A binding site made of β-strands and loops poses a double chemical problem: its nonpolar side chains need to be covered, while any polar groups buried alongside them need hydrogen-bond partners to replace water. Here a nanobody faced such a site on an EthD domain-containing protein from Microvirga.

Target sequence: MFEFLIKTVISGPAVDLAAFRSHYLELFPRIEKNEPDEIIAVLSGDRQDPRPTLLNLSGEFPTLVFLNTEYRADLGEAQASSVWILQDGEAVVDFSSGS

Starting nanobody: EVQLVESGGGLVQPGGSLRLSCAASGRTFSIKSMAWYRQAPGKGRELVAGIVIGVATVYADSVKGRFTISRDNAKNTLYLQMNSLRPEDTAVYYCVAYAFVPVRVPTGYRNDEEYWGQGTLVTVSS

Co-folded model of the target and the binder:
């Protein structure tokens, strides 16, 4: 069984990211970077699909960009299986390999 | 409008290599992402590899480790380096460009525009 991970990079104006951080940072069990203008988090891709939740957050914080890269842990993010970018409650980029 | 012209297809033996090119022209400044799709006889089109310019690359599981997508931004040219080719890689390969993203999903938005090339045939056979 391969482990799938989703790396989520949240970026945007520092004031808006601070507001996001104050309410929702605990949704992300693994934080790799937590800076004023950027948060990098890693989620398990094998559990509950995070996309509906991330879409809602993107709508609540329309100036923030949510870059999501799904990949096999053993292959790394350079060999991603999908990439989707959320802004203002919609997927502005959605590349998925196969079904 | 964007025009895409693929090249580099041909006949190659199993284990061989090919490099596909896709030259983009027209309103290229609006291109945000590009991809290679392929369609084998009797099958639907499938994503082979994609690139979000300056951001990320994606590969189908069947080509990981063998194919590499890249782009020369100055030349507006997309490449697909195809190594260790197999008979199942035989297909027409299409270049696709996505010029912009809708402002909103509700009323008053513009849809994403996709531009497709005419395709280039890759045949992998002894």
């Amino acid at each position: 069984m391969f482990e799938f991970l989703i790396k989520t990079v949240i970026s945007g104006p520092a004031v808006d990211l601070a507001a996001f951080r104050s309410h929702y940072l605990e949704l992300f069990p693994r934080i790799e970077k937590n800076e004023p203008d950027e948060i990098i988090a890693v989620l398990s891709g094998d559990r509950q699909d995070p996309r509906p939740t991330l879409l809602n957050l993107s709508g609540e914080f329309p100036t923030l960009v949510f870059l999501n890269t799904e990949y096999r842990a053993d292959l790394g993010e350079a060999q991603a299986s999908s990439v989707w970018i959320l802004q203002d409650g919609e997927a502005v980029v959605d590349f998925s390999s196969g079904s | 409008e964007v025009q895409l012209v693929e090249s580099g297809g041909g006949l190659v033996q199993p284990g061989g290599s090919l490099r596909l090119s896709c030259a983009a022209s027209g309103r290229t400044f609006s291109i945000k992402s590009m991809a290679w799709y392929r369609q084998a006889p009797g099958k639907g089109r499938e994503l082979v590899a994609g690139i979000v310019i300056g951001v990320a690359t994606v590969y189908a599981d069947s080509v990981k480790g063998r194919f590499t997508i890249s782009r020369d931004n100055a030349k507006n040219t997309l490449y697909l380096q195809m190594n260790s080719l197999r008979p199942e890689d035989t297909a027409v390969y299409y270049c696709v460009a996505y010029a912009f993203v809708p402002v909103r999903v509700p009323t008053g938005y513009r849809n994403d525009e996709e531009y497709w090339g005419q395709g280039t045939l890759v045949t992998v056979s002894s």

All the structures and effects described were predicted by a model, and none was tested in the laboratory. Each candidate was made from, and compared with, the best design so far, called the working design. Changes always refer to nanobody residues.

Given S33A and N111R, the model expected greatly improved binding. In CDR1, serine had rested against target F95, and alanine reached both F95 and V93, plausibly suiting that nonpolar patch better without the hydroxyl. Position 111 in CDR3 made no stable contact in either form. The pose also shifted, trading a backbone hydrogen bond with target A80 for one between nanobody T57 and target A78. Neither change could be credited alone, and both were kept.

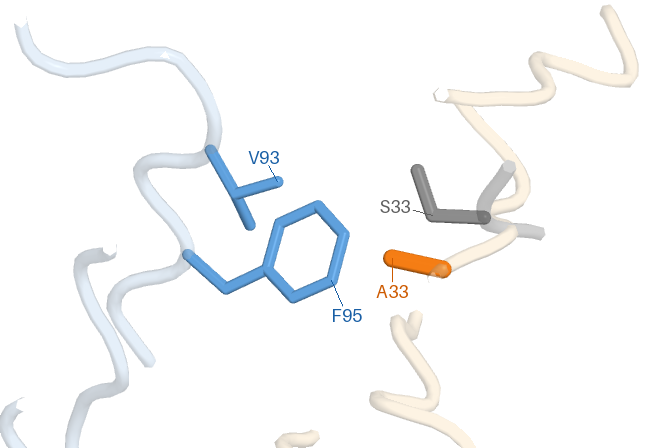
S33A beside target V93 and F95, with the old side chain gray, the new one orange and target residues blue. In every panel, a dashed line is a polar contact in that particular model; only those that persist from model to model count as bonds in the text.

The G50L and V55F candidate was predicted to bind far less tightly than the working design. Within CDR2, G50 had only grazed target F95, whereas leucine met V83. Residue 55 left target L67 for K7, V9 and I40. Nanobody A33, A35 and V52 all lost target F95, suggesting that the added bulk had displaced the binder from that ring.

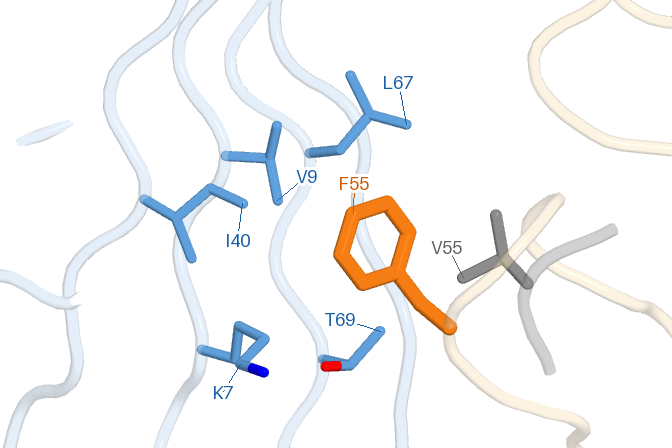
V55F with target K7, V9, I40, L67 and T69.

Against the target, the form carrying Y59F and G108P performed better in the model, and it became the working design. CDR2 residue 59 brushed target S97 before and after, while CDR3 residue 108 had no lasting contact, so the contacts did not explain the gain. Proline restricts the backbone and may have steadied the loop.

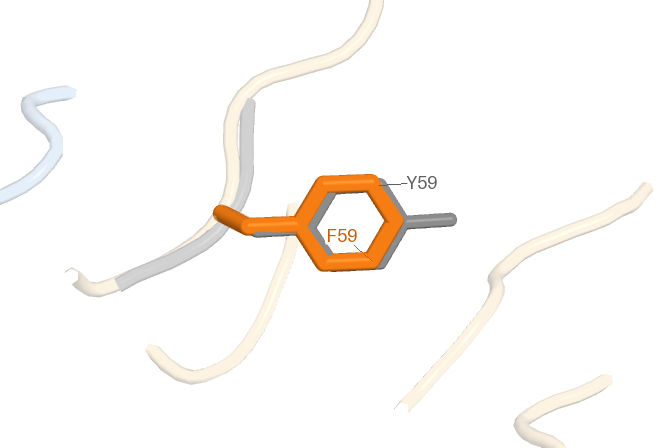
Y59F, with no target residue near enough to be drawn.

R104T was assessed next, and its predicted binding was on par with that of the working design. The CDR3 arginine had skimmed target P13 and T63. Threonine settled against both, and nanobody V101 and V103 picked up target Q87. These extra contacts brought no net benefit, and the change was not kept.

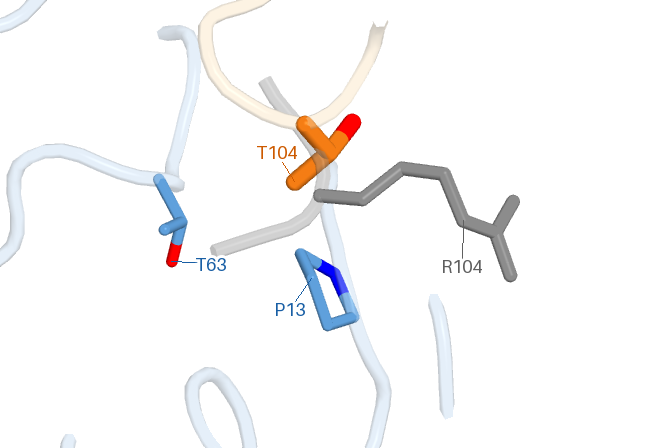
R104T with target P13 and T63.

According to the model, Y98R with F100E likely diminished binding severely. In CDR3, Y98 had covered target V93 and F95, and F100 had lain against target I85 and V92. No reliable pose emerged for the candidate. Burying charges against nonpolar side chains is costly, which probably made them poor substitutes for the rings.

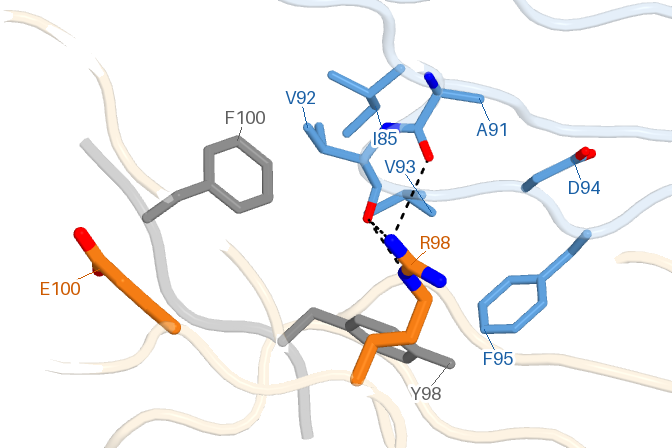
Y98R and F100E with target I85, A91, V92, V93, D94 and F95.

In the modelled complex, V103Y was an affinity-neutral change. Valine and tyrosine at this CDR3 position both leaned on target T63, so the larger side chain found no new partner. Valine stayed.

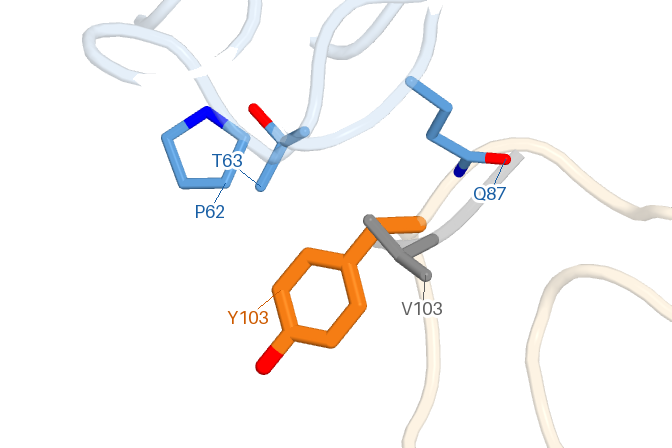
V103Y with target P62, T63 and Q87.

With G50S and V52F, the model expected greatly diminished binding. In CDR2, G50 had sat at the edge of target F95, and V52 had bridged target V83 and F95. The candidate could not be placed with confidence. Both replacements were larger, so crowding was a plausible cause.

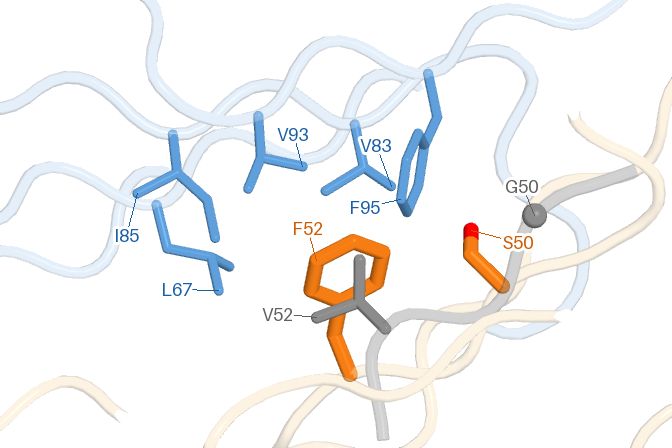
V52F and G50S with target L67, V83, I85, V93 and F95.

The A35L candidate was computed to bind far less tightly. The CDR1 alanine had touched target F95, and leucine left no dependable pose. Because this change came alone and remained nonpolar, it pointed to size: there seemed to be room for a methyl group and little more.

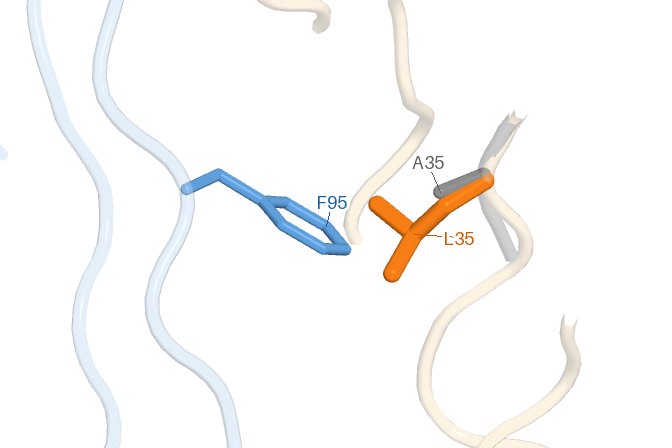
A35L laid onto the earlier design's pose, with target F95.

The V58Y form performed worse than the working design in the prediction. This CDR2 valine had nestled among target A80 to V83 and F95 to S97. Tyrosine made hydrogen bonds to the backbone of target S96 and S97 but gave up A80, S82 and V83, while nanobody D61 lost its backbone hydrogen bond with target S97. The new bonds apparently did not repay the lost fit.

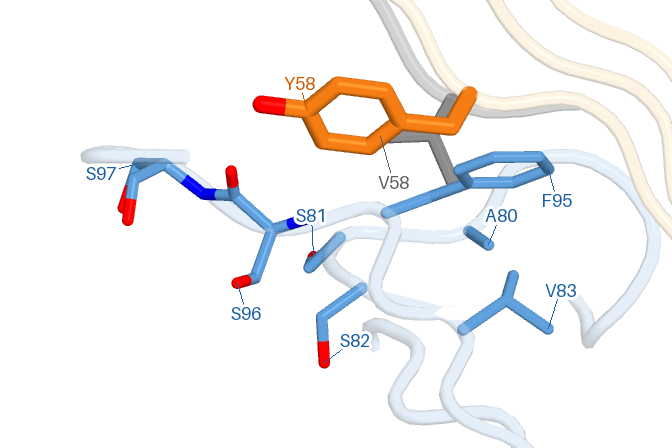
V58Y with target A80 to V83 and F95 to S97.

When D112L was assessed, its predicted binding was stronger than that of the working design. The CDR3 aspartate had lain against target V92. Leucine contacted both I85 and V92, and its backbone formed a hydrogen bond to target Q87. Nearby, nanobody F100 moved from target I85 to V65, and nanobody Y98 gained target V92, although nanobody A33 lost target V93. A hydrocarbon probably suited this greasy patch better than a carboxylate. The change was carried forward.

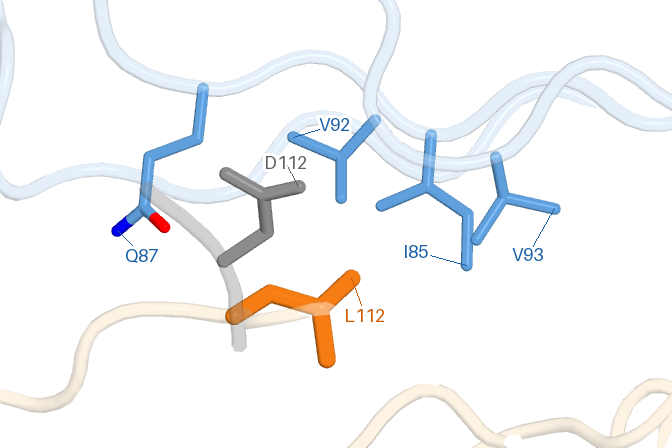
D112L with target I85, Q87, V92 and V93, the old binder laid onto the new pose.

By the model's account, V52W with Y109S likely weakened binding greatly. V52 in CDR2 had fitted against target V83 and F95, and Y109 in CDR3 against target P13 and T63. No trustworthy pose remained. Tryptophan may have overfilled one site while serine left the other uncovered, but their effects could not be separated.

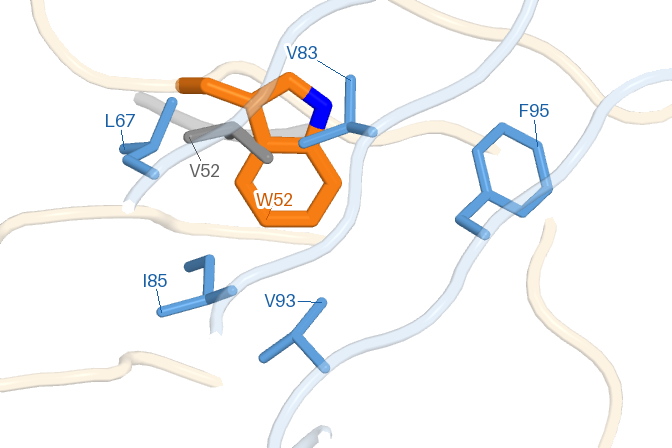
V52W with target L67, V83, I85, V93 and F95.

For the bound nanobody, T57I with F59Y was predicted to be affinity-neutral. In CDR2, residue 57 lost its backbone hydrogen bond with target A78 and only brushed A78 and A80, while residue 59 still grazed target S97. Restoring tyrosine without evident cost hinted that G108P had driven the earlier gain, though no candidate isolated it. Neither T57I nor F59Y was adopted.

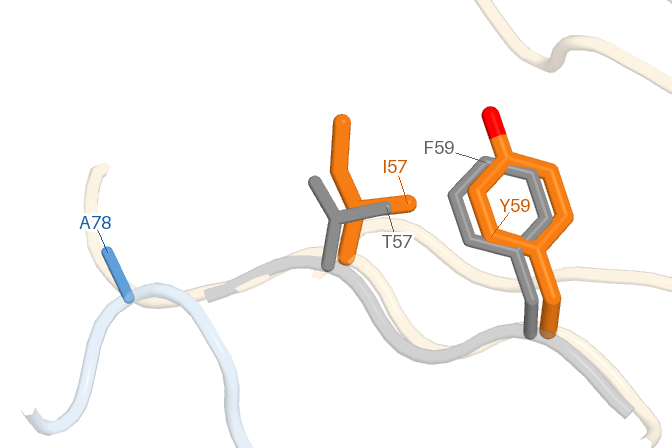
T57I and F59Y with target A78.

Given F100V and Y109L, the model expected diminished binding. In CDR3, valine lost the contact that F100 had made with target V65, and leucine kept target T63 but not P13. Both replacements were nonpolar, so the likely shortfall was the reach of the aromatic rings.

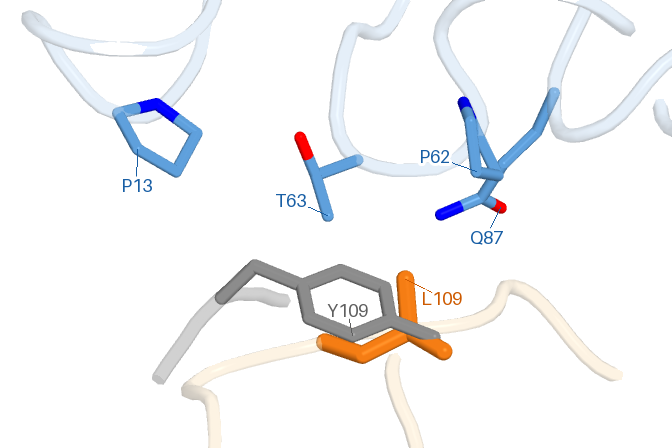
Y109L with target P13, P62, T63 and Q87.

The A56R and V58M candidate was predicted to bind less tightly than the working design. In CDR2, arginine touched target A78 as alanine had, while methionine gained target S81 but let go of S96 and S97. The backbone hydrogen bond from nanobody T57 to target A78 also disappeared. As with V58Y, a longer side chain at 58 may have fitted poorly, though arginine could have contributed.

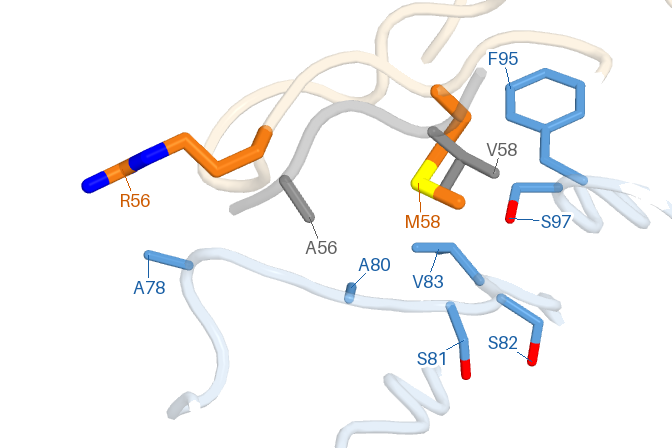
V58M and A56R with target A78, A80 to V83, F95 and S97.

Against the target, the A35V and F100L form performed far worse in the model. Unlike alanine, valine in CDR1 made no steady contact with target F95, and nanobody A33 and V52 lost that ring too. Leucine in CDR3 scarcely reached target V65, on which phenylalanine had rested. The result echoed A35L, although the missing ring at 100 may have added to it.

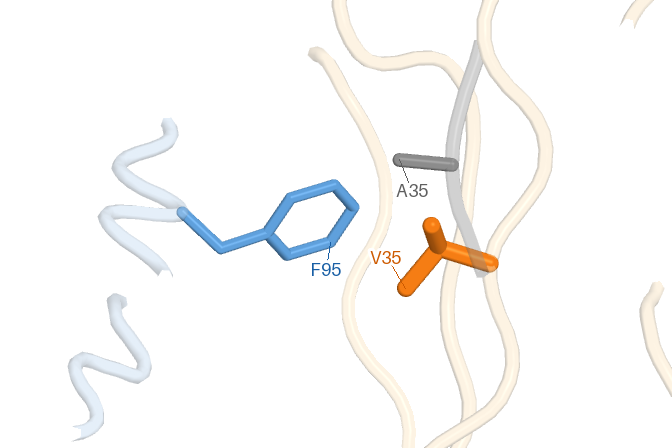
A35V with target F95.

For R111K, the computed binding was on par with that of the working design. Both positively charged side chains at this CDR3 position made only glancing contact with target Q87, consistent with a peripheral role. Arginine was retained.

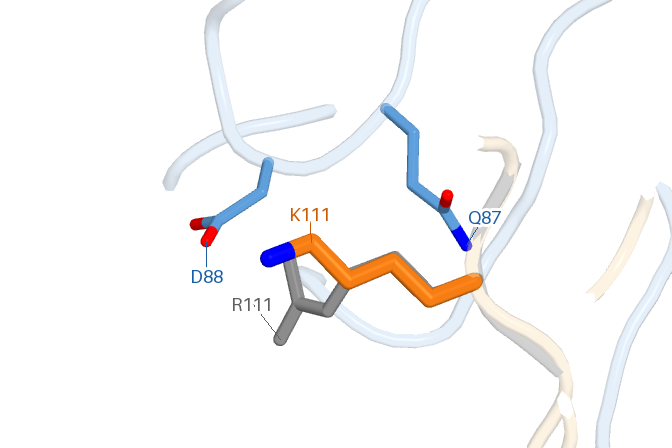
R111K with target Q87 and D88.

The best design overall carried S33A, Y59F, G108P, N111R and D112L. It was predicted to bind far better than the starting nanobody, with a confidently modelled interface.

Final nanobody: EVQLVESGGGLVQPGGSLRLSCAASGRTFSIKAMAWYRQAPGKGRELVAGIVIGVATVFADSVKGRFTISRDNAKNTLYLQMNSLRPEDTAVYYCVAYAFVPVRVPTPYRRLEEYWGQGTLVTVSS

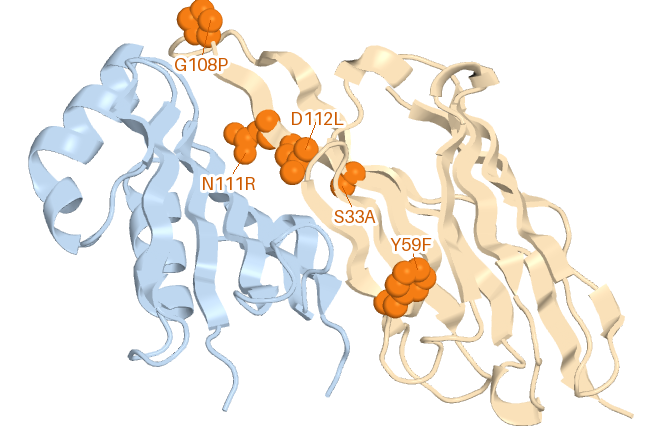
The whole final complex, with the target pale blue, the nanobody pale orange and side chains that differ from the start as orange spheres.

The predictions favored a binder that enclosed target F95 with small residues at 33 and 35, compact valines at 52 and 58, framework L47 and aromatic Y98. In CDR3, they favored leucine at 112 against target I85 and V92, with aromatic rings at 100 and 109 reaching target V65, P13 and T63. Much of the polar anchoring came from the nanobody backbone, with T57 bonded to target A78, D61 to target S97, and R110 and L112 to target Q87. Positions 103, 104 and 111 tolerated the alternatives tried. The predictions argued against enlarging 35 or 58 and, on the evidence of paired changes, against adding bulk at 50 and 52, placing charges at 98 and 100, or shrinking the side chains at 100 and 109.